Q: The target is AGAP008398-PA from Anopheles.

Target sequence: MQSLQIVFVVLLAAVSTMEQHEIAKSLAEQCRAELGGELPEDFATKMRLGDLTLDSETAKCTIQCMFAKVGFTLESGAANRDVLIAKLSKGNPTAKAEAFADVCENNEGETACDKAFSLYQCYHKNKSIFD

Starting binder: NELEELLEFAQEAKRKAENGELDDDETFDYLKILFEDFTEAIENIEKNGEEVDEELLEELIKITEFFIKKFRFMF

A model of the two together, with the target as the first chain:
Amino acid sequence: MQSLQIVFVVLLAAVSTMEQHEIAKSLAEQCRAELGGELPEDFATKMRLGDLTLDSETAKCTIQCMFAKVGFTLESGAANRDVLIAKLSKGNPTAKAEAFADVCENNEGETACDKAFSLYQCYHKNKSIFD
Amino acid sequence: NELEELLEFAQEAKRKAENGELDDDETFDYLKILFEDFTEAIENIEKNGEEVDEELLEELIKITEFFIKKFRFMF
Repeated sequence: MQSLQIVFVVLLAAVSTMEQHEIAKSLAEQCRAELGGELPEDFATKMRLGDLTLDSETAKCTIQCMFAKVGFTLESGAANRDVLIAKLSKGNPTAKAEAFADVCENNEGETACDKAFSLYQCYHKNKSIFD
Repeated sequence: NELEELLEFAQEAKRKAENGELDDDETFDYLKILFEDFTEAIENIEKNGEEVDEELLEELIKITEFFIKKFRFMF
């Protein structure tokens, strides 16, 4: 049954999405503890949904801590093009990861946390590249 | 039947999400429930050799993809 094969692919995508959510929760707690700040209980969920109410300094710096641990940003907050392409190519054509990097790699901000937040916002504005 | 009940659940979940009736945690919980129930329904269909309504299955796929796309993220 052709439709059942499509269901299997979609269910694997759901598993991957839920696993990424658990990773985000773990990194967010690790970074919160290192920074000593407070985050809403649903921070990881809001972050993944692109909820822009997450614009506090604690939230921005947590995002930079998480991005740096994954390698998406340098300690300065500047996007790391090579890592962005390498990690986003897992499950996507490399051309789409390159297109995303072309749009978003010049993240601006006064601090490392501001730069990381700019990259985060750029991702959510442009994630349809990966559709 | 099981897939029809799941479709009704999925359609209501999507309606709530589109109308702003779900907070962020509820939205994730619906993805998890859809995944679990869809997996179980498919396993039962394969185990029992049941015939599948392809249009019903396509609609379930679209709704599941709707929730997956909301949670797509960099890592």

A: Every structure and binding effect here comes from computation, not measurement.

Q: The first mutant is F28Q/L31I/L57F. Binder Phe28 rests on target Met18 and His21, Leu31 grazes Ala14, Thr17 and Met18, and Leu57 lies against Ser3 and Val7. Would it be predicted to outcompete the starting binder?

A: No, it would plausibly lose by a wide margin. No reliable bound arrangement emerges. Losing the ring at 28 or crowding position 57 could be responsible, but the mutations cannot be separated.

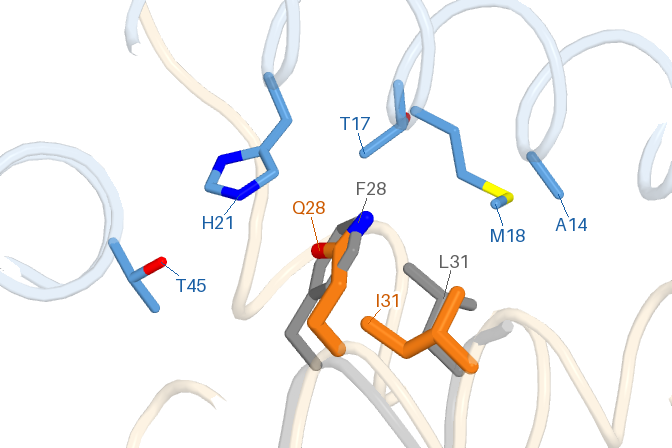
F28Q and L31I near target Thr17, Met18 and His21, with old side chains gray, new ones orange and target residues blue. Here and below, any dashes link polar atoms that lie close in one sampled model; some don't hold up in repeat predictions, and the text doesn't count them.

Q: In the binder's tail, Phe73 sits among target Met47, Arg48, Tyr120, Tyr123 and His124. Phe75 contacts Ala24, Leu27, Met66, Phe67, Val70 and Phe72, its backbone bonding to Gln20. Which way, if any, would F73M/F75I move predicted binding?

A: Downward. Met73 keeps its neighbors and adds target Phe67, but Ile75 loses Ala24, Leu27 and Gln20. In this setting, the smaller residue may underfill its pocket.

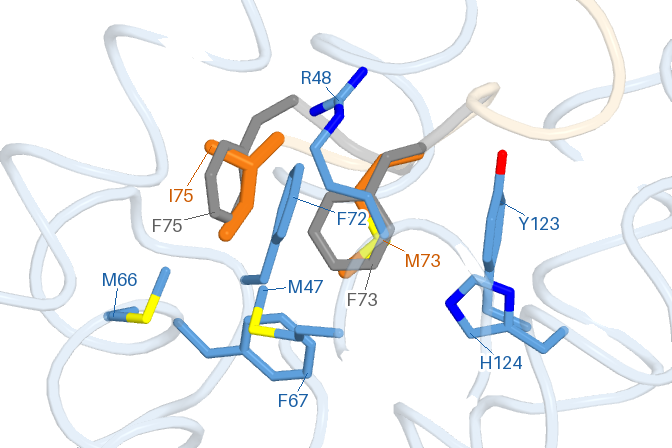
F73M and F75I with target Met47, Met66, Phe67 and Tyr123.

Q: D24E/F73Y changes that same Phe73 along with binder Asp24, which touches target Thr45 and Leu49 and pairs with Lys46, near Asp42 and Asp51. Predicted gain, loss or wash?

A: A predicted loss. Glu24 retains only target Thr45, and Tyr73 leaves the pocket for Gln20. The added hydroxyl may fit poorly there, though the lost salt bridge could also matter.

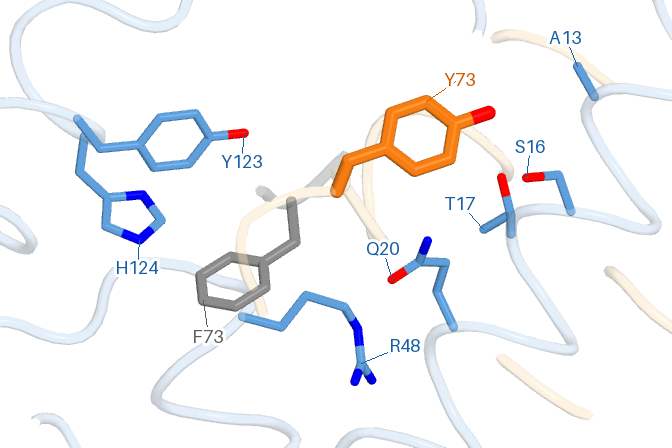
F73Y with target Gln20, Arg48, Tyr123 and His124.

Q: D24A alone removes the binder carboxylate that pairs with target Lys46. Is predicted binding diminished?

A: No, it is greatly enhanced in the model, and this becomes the working design. Binder Ala24 nestles against target Thr45 and Lys46, while binder Thr27 gains Leu49. Relieving repulsion from target Asp42 and Asp51 probably outweighs the salt bridge.

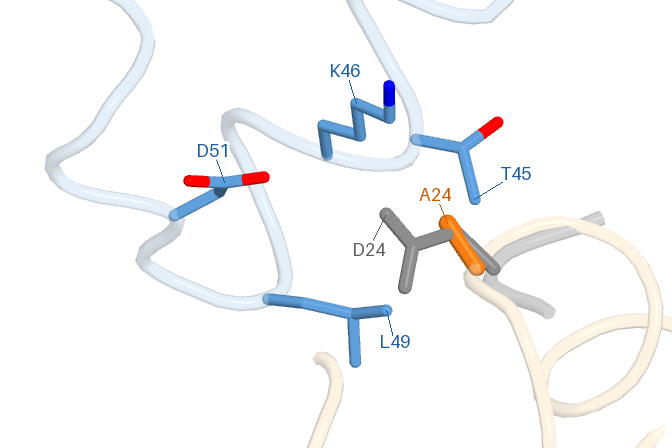
D24A with target Thr45, Lys46, Leu49 and Asp51.

Q: Binder Ile42 covers target Leu4 and Val7, while Lys70 only brushes Arg48, Leu49 and Lys127. Would I42T/K70F be expected to beat the working design?

A: No, it would plausibly fall far behind. Phe70 settles on target Leu49, but Thr42 hardly reaches Leu4 and Val7. Weaker hydrophobic cover there is a likely cost.

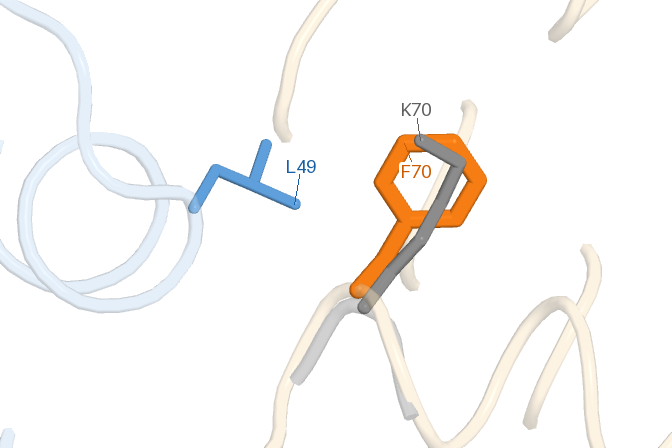
K70F beside target Leu49.

Q: Binder Ile61 contacts target Ile6 and Val7, Glu46 skims Leu4, and Lys69 skims Lys127 and Asp131. Where would E46R/I61V/K69R take predicted binding?

A: It stays about level, so these are not kept. Arg46 reaches target Phe8, Val61 keeps its partners and adds Val10, and Arg69 remains peripheral. Valine probably preserves the greasy contact well enough.

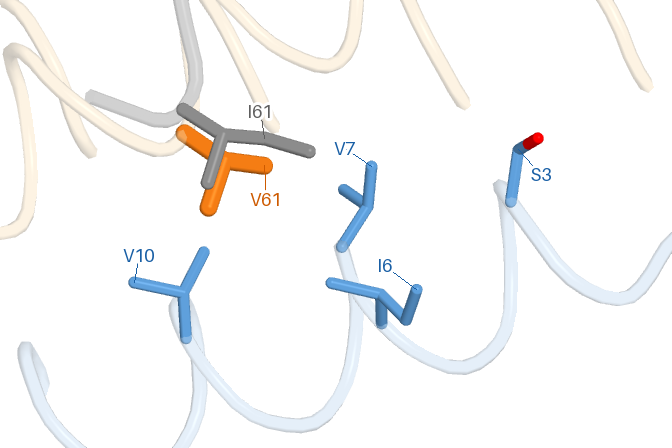
I61V with target Ile6, Val7 and Val10.

Q: A24K/F28I replaces binder Ala24, against target Thr45 and Lys46, and Phe28, against Met18 and His21. Does the model give a gain, loss or wash?

A: A large predicted loss, with no dependable placement on the target. Lysine may be repelled by target Lys46, or isoleucine may be a poor substitute for the flat ring.

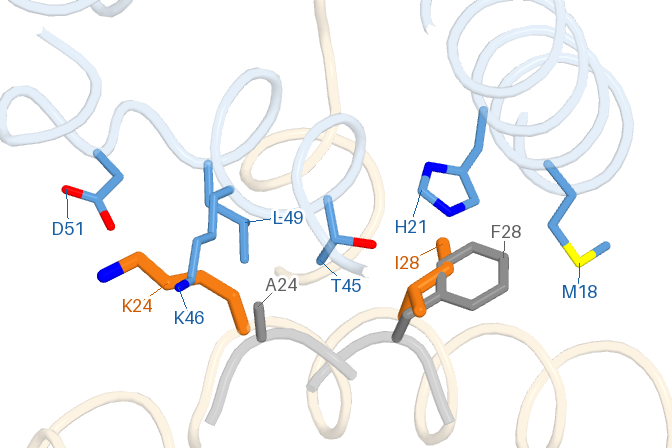
A24K and F28I with target Met18, His21, Thr45 and Lys46.

Q: Binder Asp25 hydrogen-bonds to target Thr45 near Asp42. Phe35 covers Leu11, Ala14, Val15 and Met18, and Met74 touches Phe67, Phe72, Leu119 and Tyr123. Does D25L/F35Y/M74P weaken predicted binding?

A: No, the prediction improves, and all three join the working design. Leu25 lies against target Asp42 and Thr45, Tyr35 keeps the same partners, and Pro74 meets Phe72, Leu88 and Tyr123. The backbone of binder Phe75 now bonds to target Arg48. Less charge repulsion and a stiffer tail could both help, though neither is isolated.

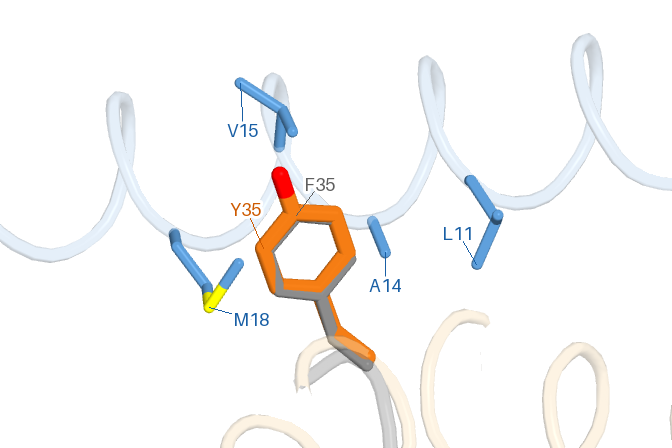
F35Y with target Leu11, Ala14, Val15 and Met18.

Q: Binder Leu57 contacts target Ser3 and Val7, and Phe73 now touches Met47, Arg48, Phe67, Tyr120, Tyr123 and His124. Would L57Q/F73V be predicted to outcompete the working design?

A: No, it would plausibly lose badly. Gln57 keeps only target Val7, and Val73 only Arg48 and Tyr123. Hydrogen bonds to Ser3 and Arg48 also disappear. Valine is probably too short for the pocket, and glutamine too polar for its patch.

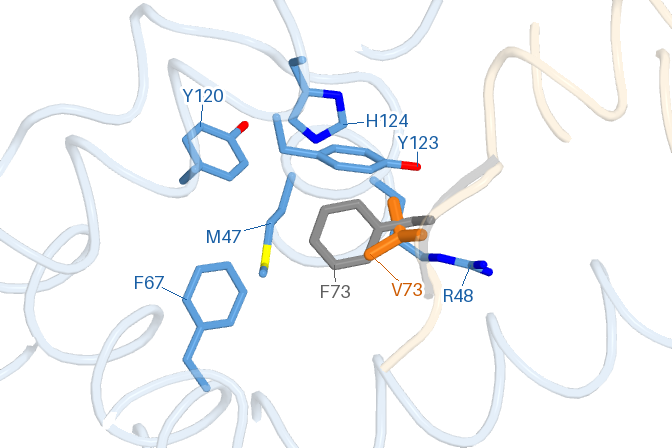
F73V with target Met47, Arg48, Phe67 and Tyr123.

Q: Binder Tyr35 spans target Leu11, Ala14, Val15 and Met18, and Glu46 now touches Phe8. In what direction, if any, would Y35F/E46K shift predicted binding?

A: Neither way, and the working design stays. Phe35 makes the same contacts, while Lys46 finds no lasting partner. This suggests the ring at 35 matters more than its hydroxyl.

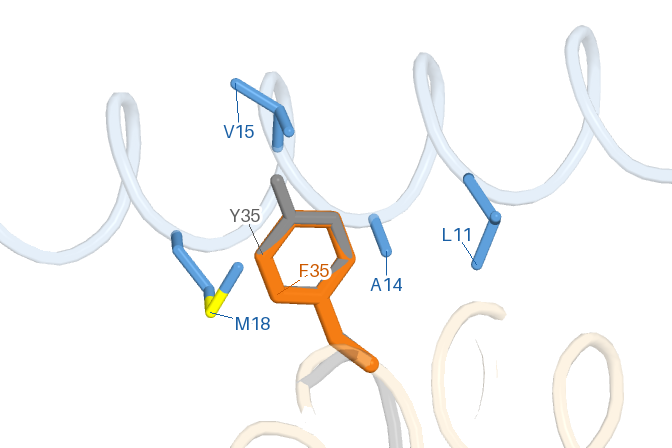
Y35F with target Leu11, Ala14, Val15 and Met18.

Q: Binder Leu31 now rests on target Thr17, and Glu65 on Val10. Quick check on L31Q/E65D: predicted gain, loss or wash?

A: A predicted loss. Gln31 only grazes target Met18, and Asp65 loses steady contact. Both mutations probably remove useful nonpolar packing, which new contacts with target Lys127 and Asp131 do not offset.

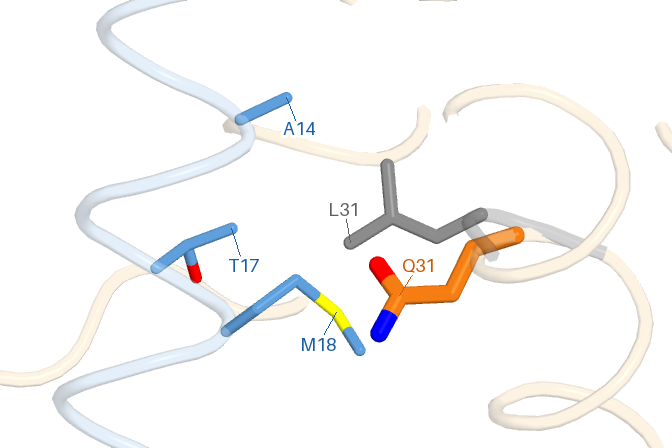
L31Q with target Ala14, Thr17 and Met18.

Q: Binder Ile61 contacts target Ile6 and Val7, Ile68 covers Ala13 and Ala14, and Phe75 fills the pocket around Met66 and Phe67. Is modelled binding diminished by I61Q/I68R/F75W?

A: Yes, sharply in the model. Gln61 shifts to target Val10, Arg68 adds a hydrogen bond to Thr17, and Trp75 touches only Ala24 and Val70. Tryptophan looks too bulky for the pocket, and the polar replacements probably suit the greasy helix poorly.

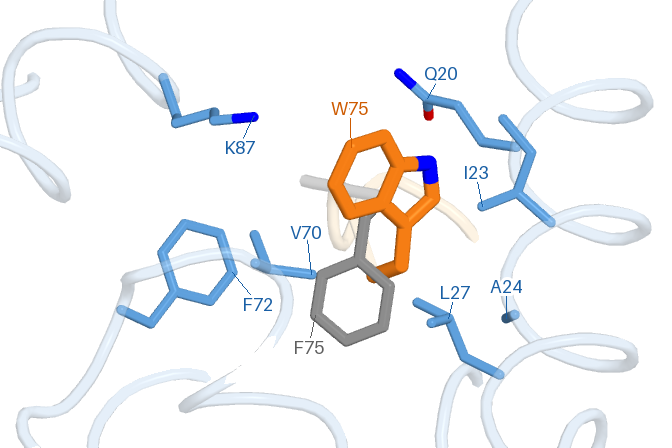
F75W with target Ala24, Leu27, Val70 and Phe72.

Q: K32S/I61V/I68K changes those same two isoleucines and binder Lys32, which leans on target Met18. Would it be expected to overtake the working design?

A: No, it would plausibly trail far behind. Ser32 scarcely reaches target Met18, Val61 trades Ile6 for Val10, and Lys68 trades Ala14 for Thr17. Since I61V appeared in an earlier neutral mutant, the charge at 68 or the shortening at 32 seems more suspect.

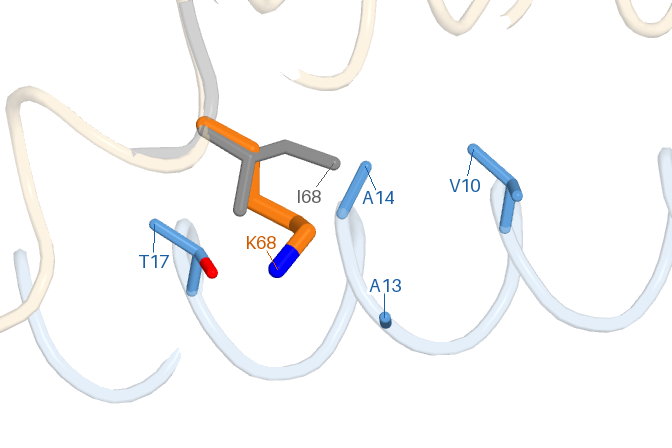
I68K with target Val10, Ala13, Ala14 and Thr17.

Q: Binder Arg72 forms a salt bridge with target Asp131, hydrogen-bonds to Tyr123 and Lys127, and touches Phe130. Which way would R72I move predicted binding?

A: Downward. Ile72 turns toward target Arg48 and Gly50, making new backbone bonds, while binder Phe73 loses Met47 and Arg48. Arginine's polar links probably hold the tail in position.

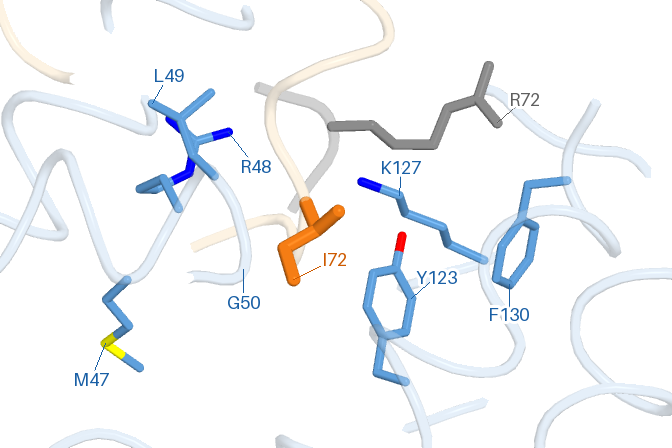
R72I with target Arg48, Gly50, Tyr123 and Lys127.

Q: Binder Phe28 lies on target Met18 and His21, Phe71 on Thr45 and Leu49, and Phe75 in the Met66 pocket. Is F28P/F71K/F75Y a predicted gain, loss or wash?

A: A heavy predicted loss, with no trustworthy bound structure. Proline may distort the helix, and the other two put polar groups into nonpolar contacts. Their separate effects are unknown.

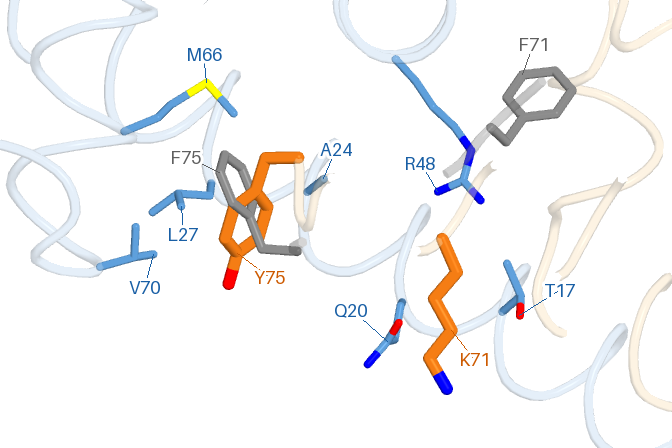
F71K and F75Y with target Thr17, Arg48, Met66 and Val70.

Q: F73M/F75I returns on the current working design. Binder Phe73 sits between target Met47 and Tyr123, while Phe75 contacts Ala24, Leu27, Met47, Met66, Phe67, Val70 and Phe72. Is predicted binding diminished?

A: No, this time the prediction improves, and both are carried forward. Met73 keeps all its neighbors, Ile75 loses target Ala24 and Met47 but holds Leu27, and both backbones bond to Arg48. The intervening Pro74 may seat the pair differently, although the background differs at other positions too.

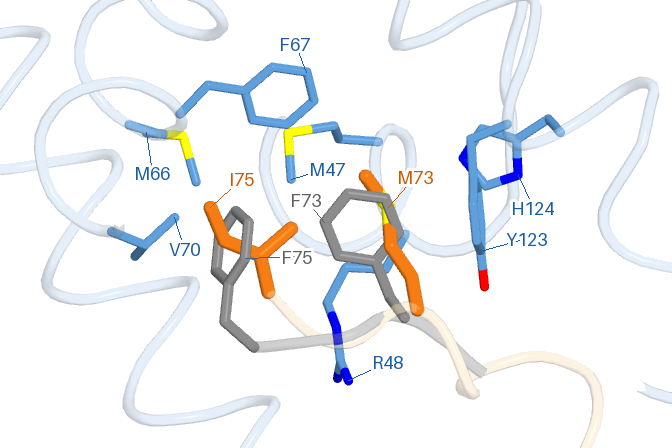
F73M and F75I with target Arg48, Met66, Phe67 and Tyr123.

Q: Binder Phe71 now bridges target His21 and Leu49, its backbone bonded to Arg48. Would F71L be predicted to outcompete the working design?

A: No, it would plausibly lose. Leu71 retains target Leu49 and the backbone bond but misses His21, and binder Lys69 loses its salt bridge to Asp131. The ring's reach probably matters.

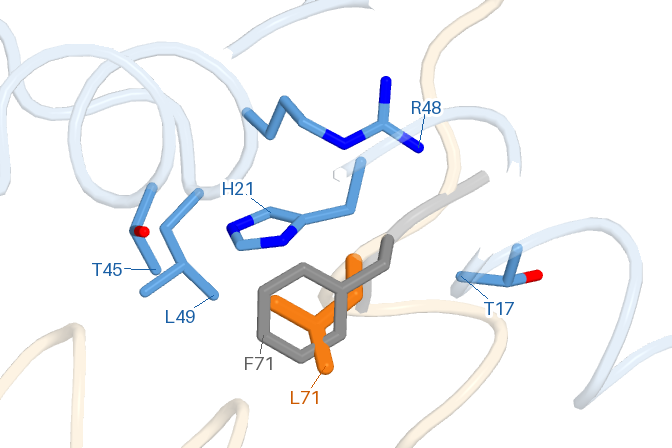
F71L with target His21, Arg48 and Leu49.

Q: F28R alone replaces the binder ring on target Met18 and His21. What happens to predicted binding?

A: It drops steeply in the model. Arg28 still touches both, but brings its positive charge near target Lys25, and binder Lys32 loses Met18. Repulsion and the missing aromatic surface probably both contribute.

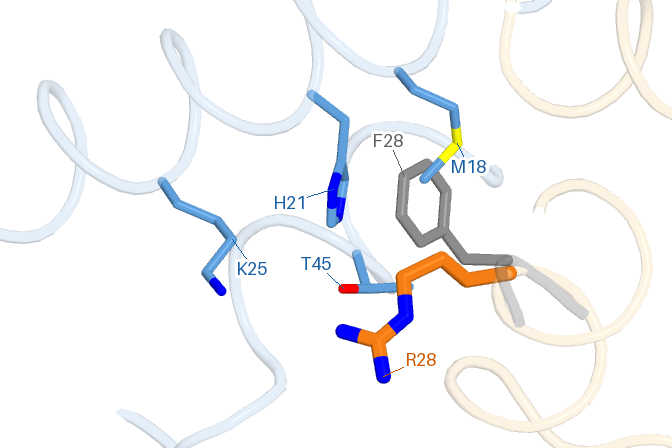
F28R with target Met18, His21 and Lys25.

Q: Binder Tyr35 covers target Leu11, Ala14, Val15 and Met18, while Val52 just brushes Met1. Is Y35I/V52N a predicted gain, loss or wash?

A: A large predicted loss. Ile35 gives up target Leu11 and Val15, and Asn52 only grazes Leu4. The missing ring is the likelier cause, though Asn52 could disturb the binder's loop.

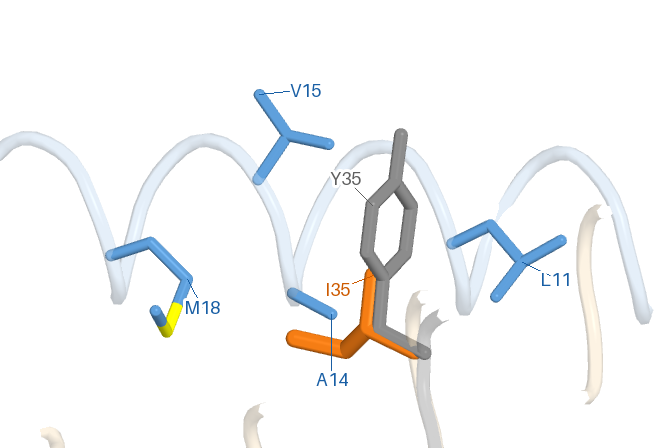
Y35I with target Leu11, Ala14, Val15 and Met18.

Q: Which design is best overall?

A: The one carrying D24A/D25L/F35Y/F73M/P74/F75I, where Pro74 comes from M74P. It has a confidently modelled interface and is predicted to bind far better than the start.

Final sequence: NELEELLEFAQEAKRKAENGELDALETFDYLKILYEDFTEAIENIEKNGEEVDEELLEELIKITEFFIKKFRMPI

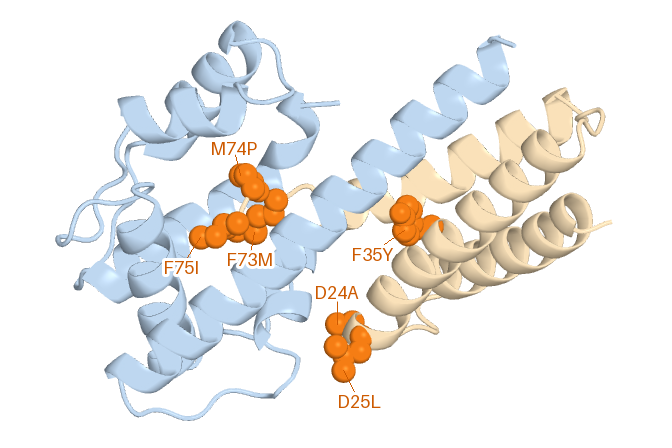
The whole final complex, with the target pale blue, the binder pale orange and side chains that differ from the start as orange spheres.

Q: What does this target want from a binder?

A: The predictions favor hydrophobic cover along the target helix from Leu4 to His21. That means aromatic rings at binder positions 28 and 35, with either phenylalanine or tyrosine at 35, and aliphatic residues at 31, 42, 57, 61 and 68. Polar replacements along this face fare poorly, though mostly in combined mutants.

Near target Asp42 and Asp51, the predictions favor uncharged residues: alanine at binder position 24 and, less certainly, leucine at 25. They also favor binder Phe71 spanning target His21 and Leu49, and binder Arg72 paired with target Asp131.

The tail does best with hydrophobic side chains that fit the pockets around target Phe67 and Tyr123, and a backbone that bonds to Arg48. Binder Met73 and Ile75 help only in the later background containing Pro74. The predictions argue against an acid at 24, a positive charge at 28 or 68, valine or tyrosine at 73, and tryptophan or tyrosine at 75.